# Minibinder variants against a Paenibacillus HEPN domain-containing protein

The binder covers a mostly helical surface of a HEPN domain-containing protein from Paenibacillus, where leucine, isoleucine, methionine and tyrosine side chains lie among polar and charged ones. The binder itself has 63 residues and meets this surface with a helix, a strand and nearby loops.

Target sequence: MGKSLQEKIDDYYQLAQYHMKLAQIMRKHNQFKASFFLCHSALISMTRALYIYEHKAEFGSEISLIDLLLLIHTDYNPGLEIAVFVGELNYIVNGEGKELEVIQDEDMKRVILRAKEILSLLYERMRD

Starting binder sequence: SSKLKSKYKLKIEIEIDSKAKGNPKEIKEKAEEYVEILREHADDPDARIYYKIDGDRIFIYIE

The predicted pose of the binder on its target:
């Protein structure tokens, strides 16, 4: 017997919180690239949890940008701001983005703060 | 191993001080330091956290 959908939702939620915690730790150690990747991972994990919660089904091993935008934008206000932010992170992570080479502590603080806000907003949708 | 591990693998790079470049002992010590830091905060006891070194670059895998 495999995991229930609710157990999968809980696992992705816990993974999101775990990776966000690690992102904050990596920033404290001045590892901004690692911190950035962990923030992205946390957001994707929470998005997977929300997808399963809303659709009562799991999707494949990867989430496409289109799936992310449709989920965040169409079902939640202020979903556009969230979709833009997560999409920007996804673009940077999937590219060999020059943005990561110039990221500084001030930038990483803002990324972490925004990521934490978005995680909270996504979680609130799963409580309704 | 869980279905979550097979669907979600993370590779991060630890940046090293320019002084450590070309010094395999310092690079290995740094890699071990960060793996230990990450393991101290692992919420999943089944998580695999390990490193691989490629020249002067340190990669940590969180699976």
């Amino acid at each position: 017997m495999g995991k229930s959908l609710q157990e999968k939702i809980d696992d992705y939620y816990q993974l999101a919180q775990y990776h966000m915690k690690l992102a904050q730790i990596m920033r404290k150690h001045n590892q901004f690239k690692a911190s950035f990747f962990l923030c992205h991972s946390a957001l994707i994990s929470m998005t997977r949890a929300l997808y399963i919660y809303e659709h009562k089904a799991e999707f494949g091993s990867e989430i496409s940008l289109i799936d992310l935008l449709l989920l965040i934008h169409t079902d939640y206000n202020p979903g556009l701001e969230i979709a833009v932010f997560v999409g920007e992170l996804n673009y940077i992570v999937n590219g060999e983005g020059k943005e990561l080479e110039v990221i500084q502590d001030e930038d990483m603080k803002r990324v972490i703060l925004r990521a934490k806000e978005i995680l909270s907003l996504l979680y609130e949708r799963m409580r309704d | 191993s869980s279905k979550l591990k097979s669907k979600y693998k993370l590779k991060i790079e630890i940046e090293i001080d320019s002084k450590a470049k070309g010094n395999p002992k310092e690079i290995k010590e740094k890699a071990e330091e960060y793996v230990e830091i990450l393991r101290e905060h692992a919420d999943d006891p089944d998580a695999r956290i390990y490193y691989k070194i490629d020249g002067d670059r340190i990669f940590i895998y969180i699976e």

All structures and outcomes here are computed predictions of the interface, with nothing measured. Each trial is compared with the reference, the best design up to that point, beginning with the starting binder. Mutations are always in the binder.

1. What does Y34Q+H41L do to the starting binder? Predicted binding is greatly reduced, and the mutations are dropped. In the reference, binder Y34 rests against target M26, H29 and Q31 and hydrogen-bonds to the H29 backbone, while binder H41, on the same helix, touches target K21 and I25. The variant cannot be placed reliably on the target, so its contacts are unknown, and neither mutation can be blamed alone.

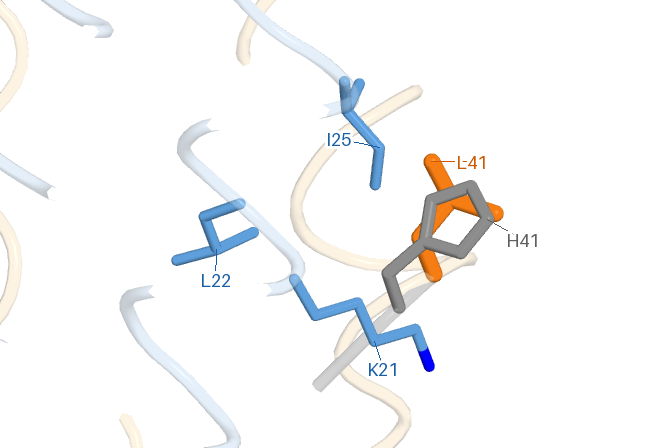
H41L is shown near target K21, L22 and I25, with the old side chain gray, the new one orange and target residues blue. Here and below, any dashes link polar atoms that lie close in one sampled model; the text follows the consensus of the predictions, so the two can differ.

2. How does the binder fare with L4W+K7R? Predicted affinity is about the same, so the reference stays. At loop position 4, tryptophan keeps contact with target D11 but trades Y12 and L15 for K3. Binder R7 forms a salt bridge with target E58, where lysine only grazed the surface, and binder E15 gains one with target K33. These gains and losses may offset each other.

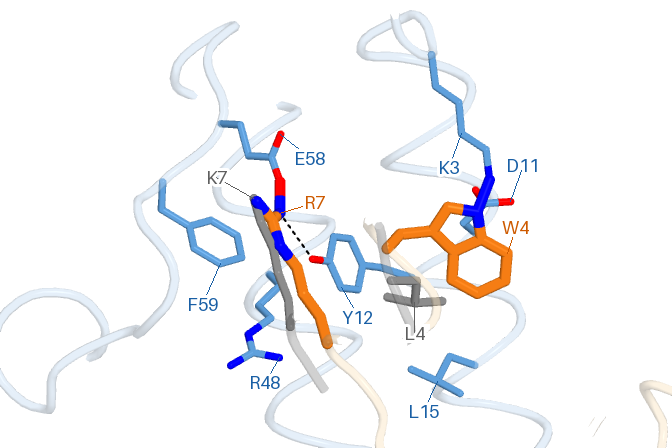
L4W and K7R appear with target residues including K3, D11, Y12, L15 and E58.

3. What follows from L4R+K5L+L10I? The variant is predicted to bind better and becomes the reference. On the first strand, isoleucine at position 10 keeps target L38 and contacts H19 in place of S41, and binder E13 gains a salt bridge with target K33. Position 4 gives up its packing, and position 5 has no lasting contact before or after. A beta-branched residue suits a strand, so L10I may contribute, but the trial does not isolate it.

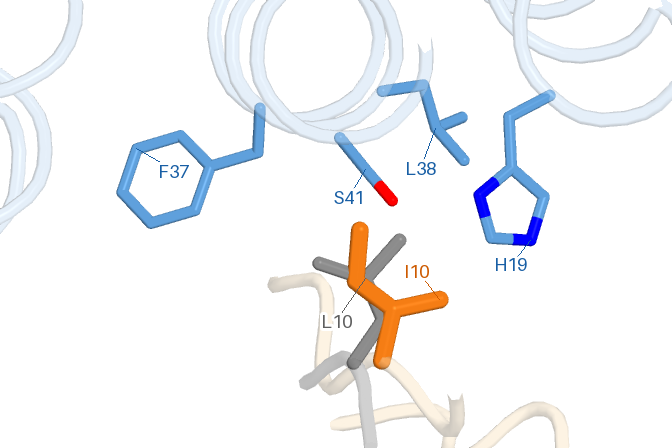
L10I is shown beside target H19, F37, L38 and S41.

4. Does S1P+I10R make a difference? Computed binding hardly moves, and neither mutation is kept. Position 1 stays free of the target, while arginine at position 10 lies against target L15 instead of H19 and L38. The binder shifts, bringing its K7 to target E58 and F59 and its I12 to H19, but losing contacts that include the E13 salt bridge. The rearrangement may be how it accommodates the long, charged side chain.

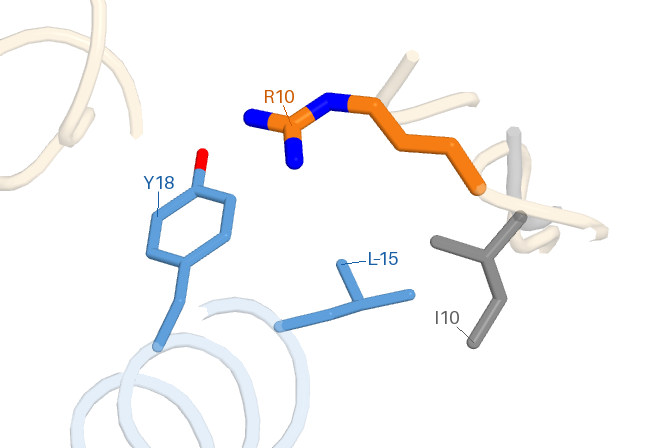
I10R is shown with target L15 and Y18, the reference superimposed on the variant.

5. What happens with H41E+A42L on the helix? Predicted affinity increases, making this the new reference. Binder H41 touched target I25 and made a backbone hydrogen bond to K21. Glutamate keeps I25, forms a salt bridge with target K28 and hydrogen-bonds to H29. Where binder A42 only brushed target Y18, leucine nestles among Y18, K21, L22 and I25, with a backbone hydrogen bond to K21. The binder also shifts, bringing its I10 and I12 onto target L22. Charge pairing and fuller nonpolar packing are both plausible causes.

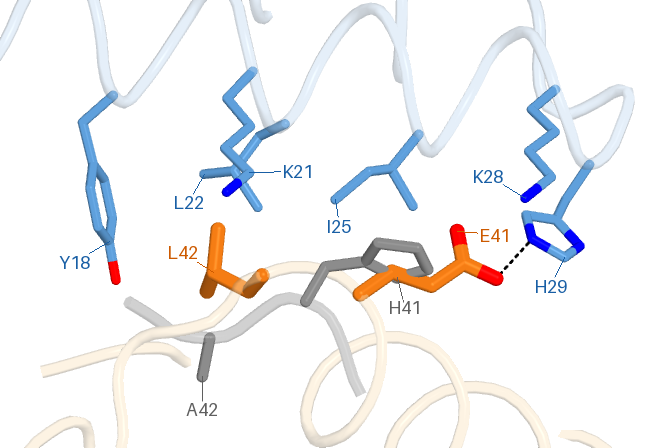
H41E and A42L are shown with target Y18, K21, L22, I25, K28 and H29, the reference superimposed on the variant.

6. What is the effect of L5K+I37L? Predicted binding is essentially unchanged, and the reference stands. Loop position 5 loses its contact with target D11, while leucine at helix position 37 meets target H29 as isoleucine did. The loop contact appears dispensable.

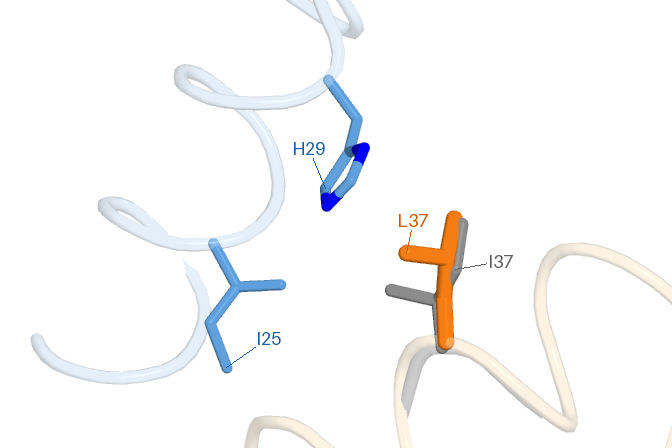
I37L appears next to target I25 and H29.

7. How does R4M+E15W+I37V compare? It is predicted to bind worse and is set aside. Binder E15 had a salt bridge with target K33 and a backbone hydrogen bond to Q31, whereas tryptophan simply lies against K33 and F37. Binder M4 picks up target D11 and V37 still touches H29, but binder Y34 loses its hold on target M26 and H29. The cost could come from the loop, the helix or both.

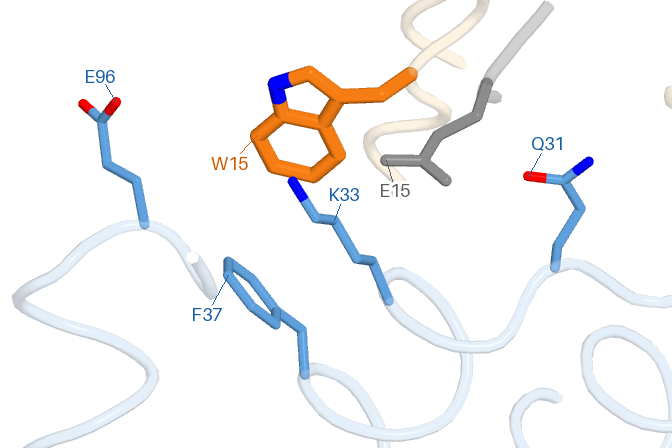
E15W is shown with target Q31, K33, F37 and E96.

8. Where does R4L+Y8L+I16V leave the design? Computed binding stays roughly level, so the reference is retained. Loop positions 4 and 16 have no persistent target contact in either form. Binder Y8 rested on target L15, which the smaller leucine scarcely reaches, suggesting that this contact contributes little.

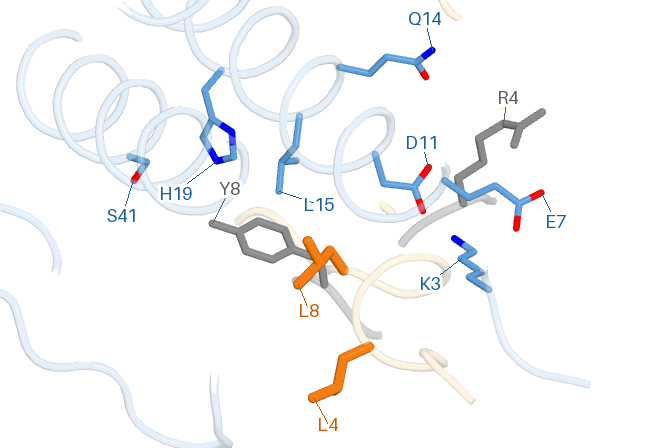
Y8L and R4L appear with target residues including D11, Q14, L15 and H19.

9. What comes of I37A+L42V? Computed binding goes down, and the pair is discarded. Alanine at position 37 still touches target H29. Valine at 42, however, only skims target L22, where leucine engaged Y18, K21, L22 and I25. Binder I10 also loses target Y18 and H19, and E15 its hydrogen bond to Q31, despite new contacts from the N-terminal loop. Valine is probably too short for this patch, though I37A may share the cost.

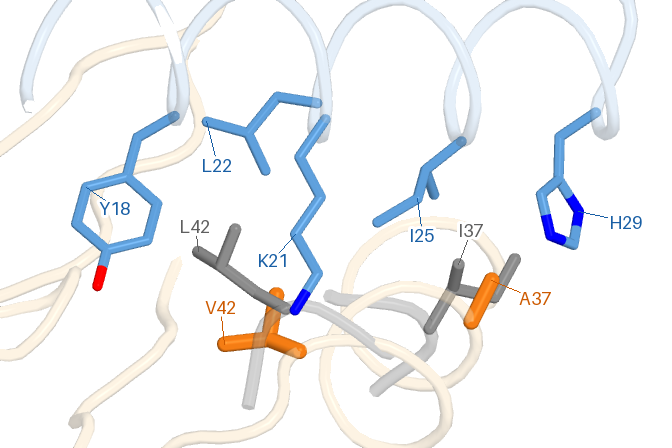
L42V and I37A are shown with target Y18, K21, L22, I25 and H29.

10. How does the design respond to R4L+Y34F+E41Q? Predicted affinity decreases sharply, and the reference remains. The binder sits somewhere else, with L4 on target E81, F34 on I66, L70 and A83, and Q41 on H73 and L80. Phenylalanine lacks tyrosine's hydroxyl, and glutamine lacks the charge that paired with target K28. Either loss could undo the polar contacts around target H29 that seem to position the helix.

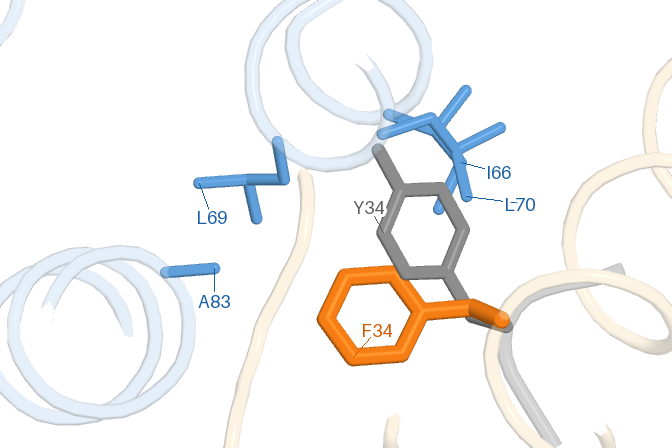
Y34F is shown with target I66, L69, L70 and A83, the reference superimposed on the variant.

11. What does L5K+E13Q+E41I bring? It is predicted to diminish binding greatly and is not adopted. No dependable placement emerges, so only the old contacts offer clues. Binder E13 hardly touched the target, and L5K was tolerated in trial 6. That points toward E41I, since isoleucine can replace neither the salt bridge with target K28 nor the hydrogen bond to H29.

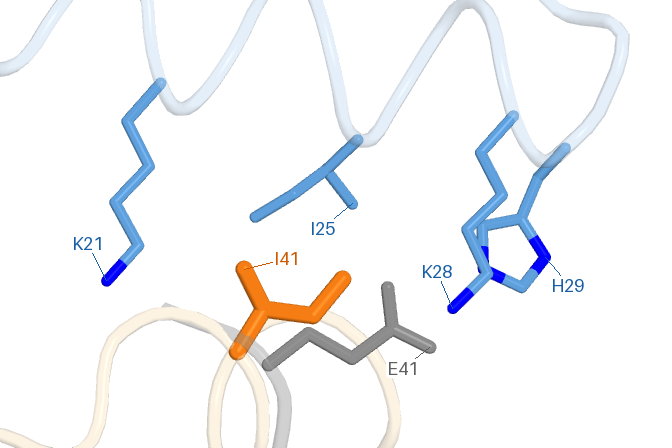
E41I is shown with target K21, I25, K28 and H29, the variant superimposed on the reference.

12. What about I12P+I14M+I62S, all on strands? This variant is predicted to bind far worse and is dropped. The binder shifts: position 12 trades target L38 for H19, position 14 moves from Q31 to L22, M26 and L38, and position 62 loses L22 while gaining a hydrogen bond to Y18. Binder I10 loses target H19 and L22. Proline tends to disrupt strands and serine offers little nonpolar surface, so either could be responsible.

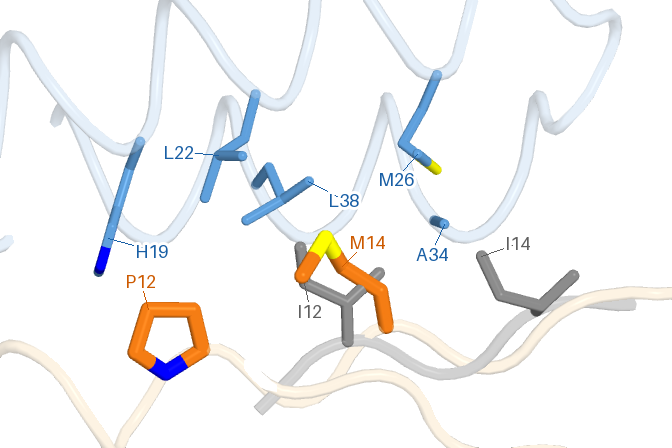
I12P and I14M are shown with target H19, L22, M26, A34 and L38, the reference superimposed on the variant.

13. Does R4L+L38I alter the prediction? Predicted affinity holds about steady, and the reference is kept. Binder L4 gains target D11, Q14 and L15, while isoleucine at helix position 38 keeps target M26 but loses I25. Target Y18 exchanges binder D44 and I62 for L5. Packing seems to be redistributed with no net benefit.

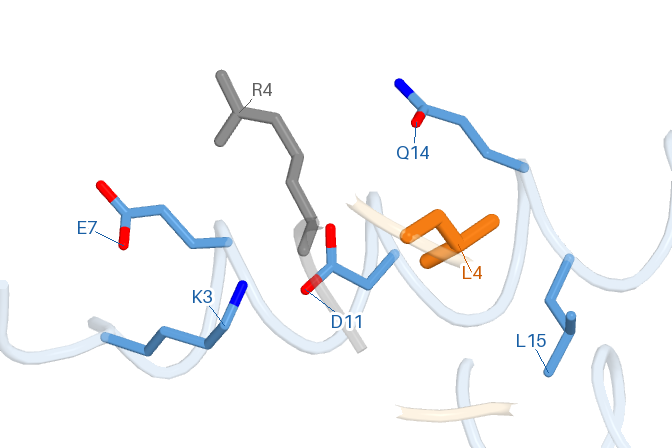
R4L appears with target K3, E7, D11, Q14 and L15.

14. How does L5F+E15S+I37M turn out? There is little change in computed binding, and nothing is carried forward. Serine at position 15 loses the salt bridge with target K33 but preserves the backbone hydrogen bond to Q31, which suggests the charge is optional. Binder M37 reaches target I25 as well as H29, while binder L38 and E41 lose I25. Binder F5 makes only glancing contact with target D11.

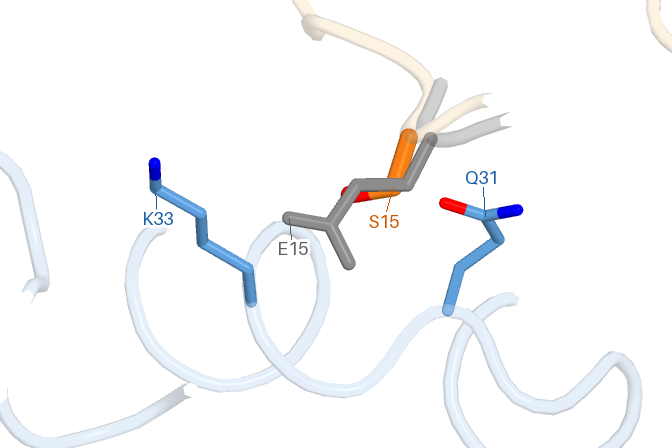
E15S is shown beside target Q31 and K33.

15. What results from R4L+Y8F+Y61N? The variant is predicted to bind about as well as the reference, which stays. Binder L4 spreads over target D11, Q14, L15 and Y18, and F8 adds D11 and Y12 to its L15 contact. Binder K7 pairs with target D11, while strand position 61 remains out of contact. The added contacts do not explain the flat result.

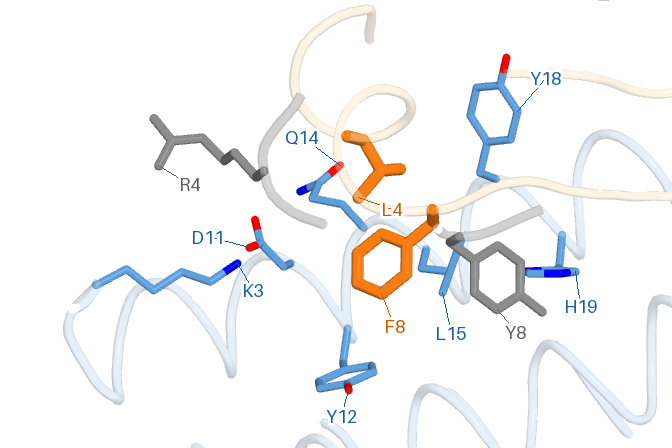
Y8F and R4L appear with target residues including D11, Y12, Q14, L15 and Y18.

16. What does S1V+L5W+E41L do? Predicted binding is much reduced, and the mutations are rejected. Position 1 still has no stable contact, and position 5 loses target D11, a loss tolerated in trial 6. Leucine at 41 keeps target I25 but loses K28 and H29, so the missing salt bridge and hydrogen bond are the likeliest cause.

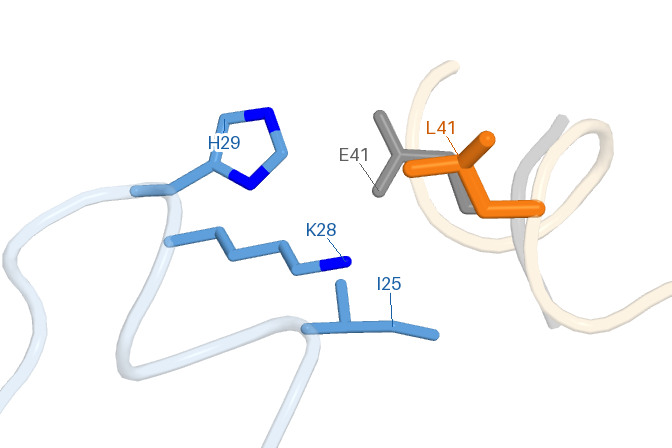
E41L is shown with target I25, K28 and H29.

The best design overall comes from trial 5. It carries L4R+K5L+L10I+H41E+A42L and is predicted to bind far better than the start, with a confidently modelled interface.

Final binder sequence: SSKRLSKYKIKIEIEIDSKAKGNPKEIKEKAEEYVEILREELDDPDARIYYKIDGDRIFIYIE

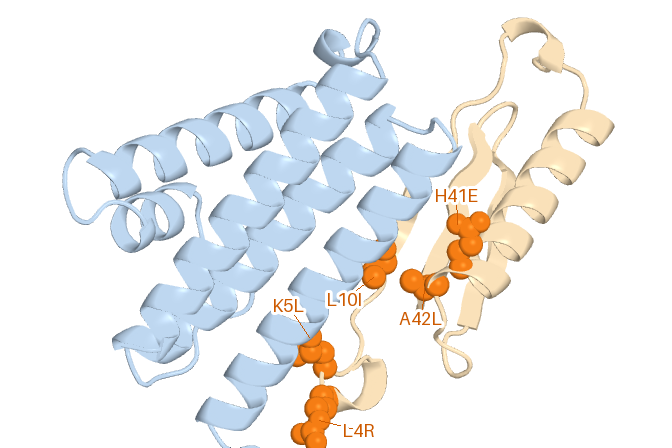
The whole final complex is shown with the target pale blue, the binder pale orange and side chains that differ from the start as orange spheres.

The predictions favor a binder that covers the nonpolar patch of target Y18, L22, I25 and M26 and makes polar contacts beside it with K28, H29 and Q31. On the binder's helix, that means glutamate at 41, a side chain with leucine's reach at 42, and aliphatic residues at 37 and 38. Tyrosine at 34 looks worth keeping for its packing and hydrogen bonds, although it was only ever changed together with position 41. On the strands, isoleucines at 10, 12, 14 and 62 complete the packing, and either glutamate or serine at loop position 15 preserves the backbone hydrogen bond to target Q31.

Extra packing from the binder's N-terminal loop brings little predicted gain. Bearing in mind that the mutations came in groups, the predictions argue most consistently against leucine, isoleucine or glutamine at 41, and more tentatively against smaller side chains at 37 and 42, tryptophan at 15, proline at 12 and serine at 62.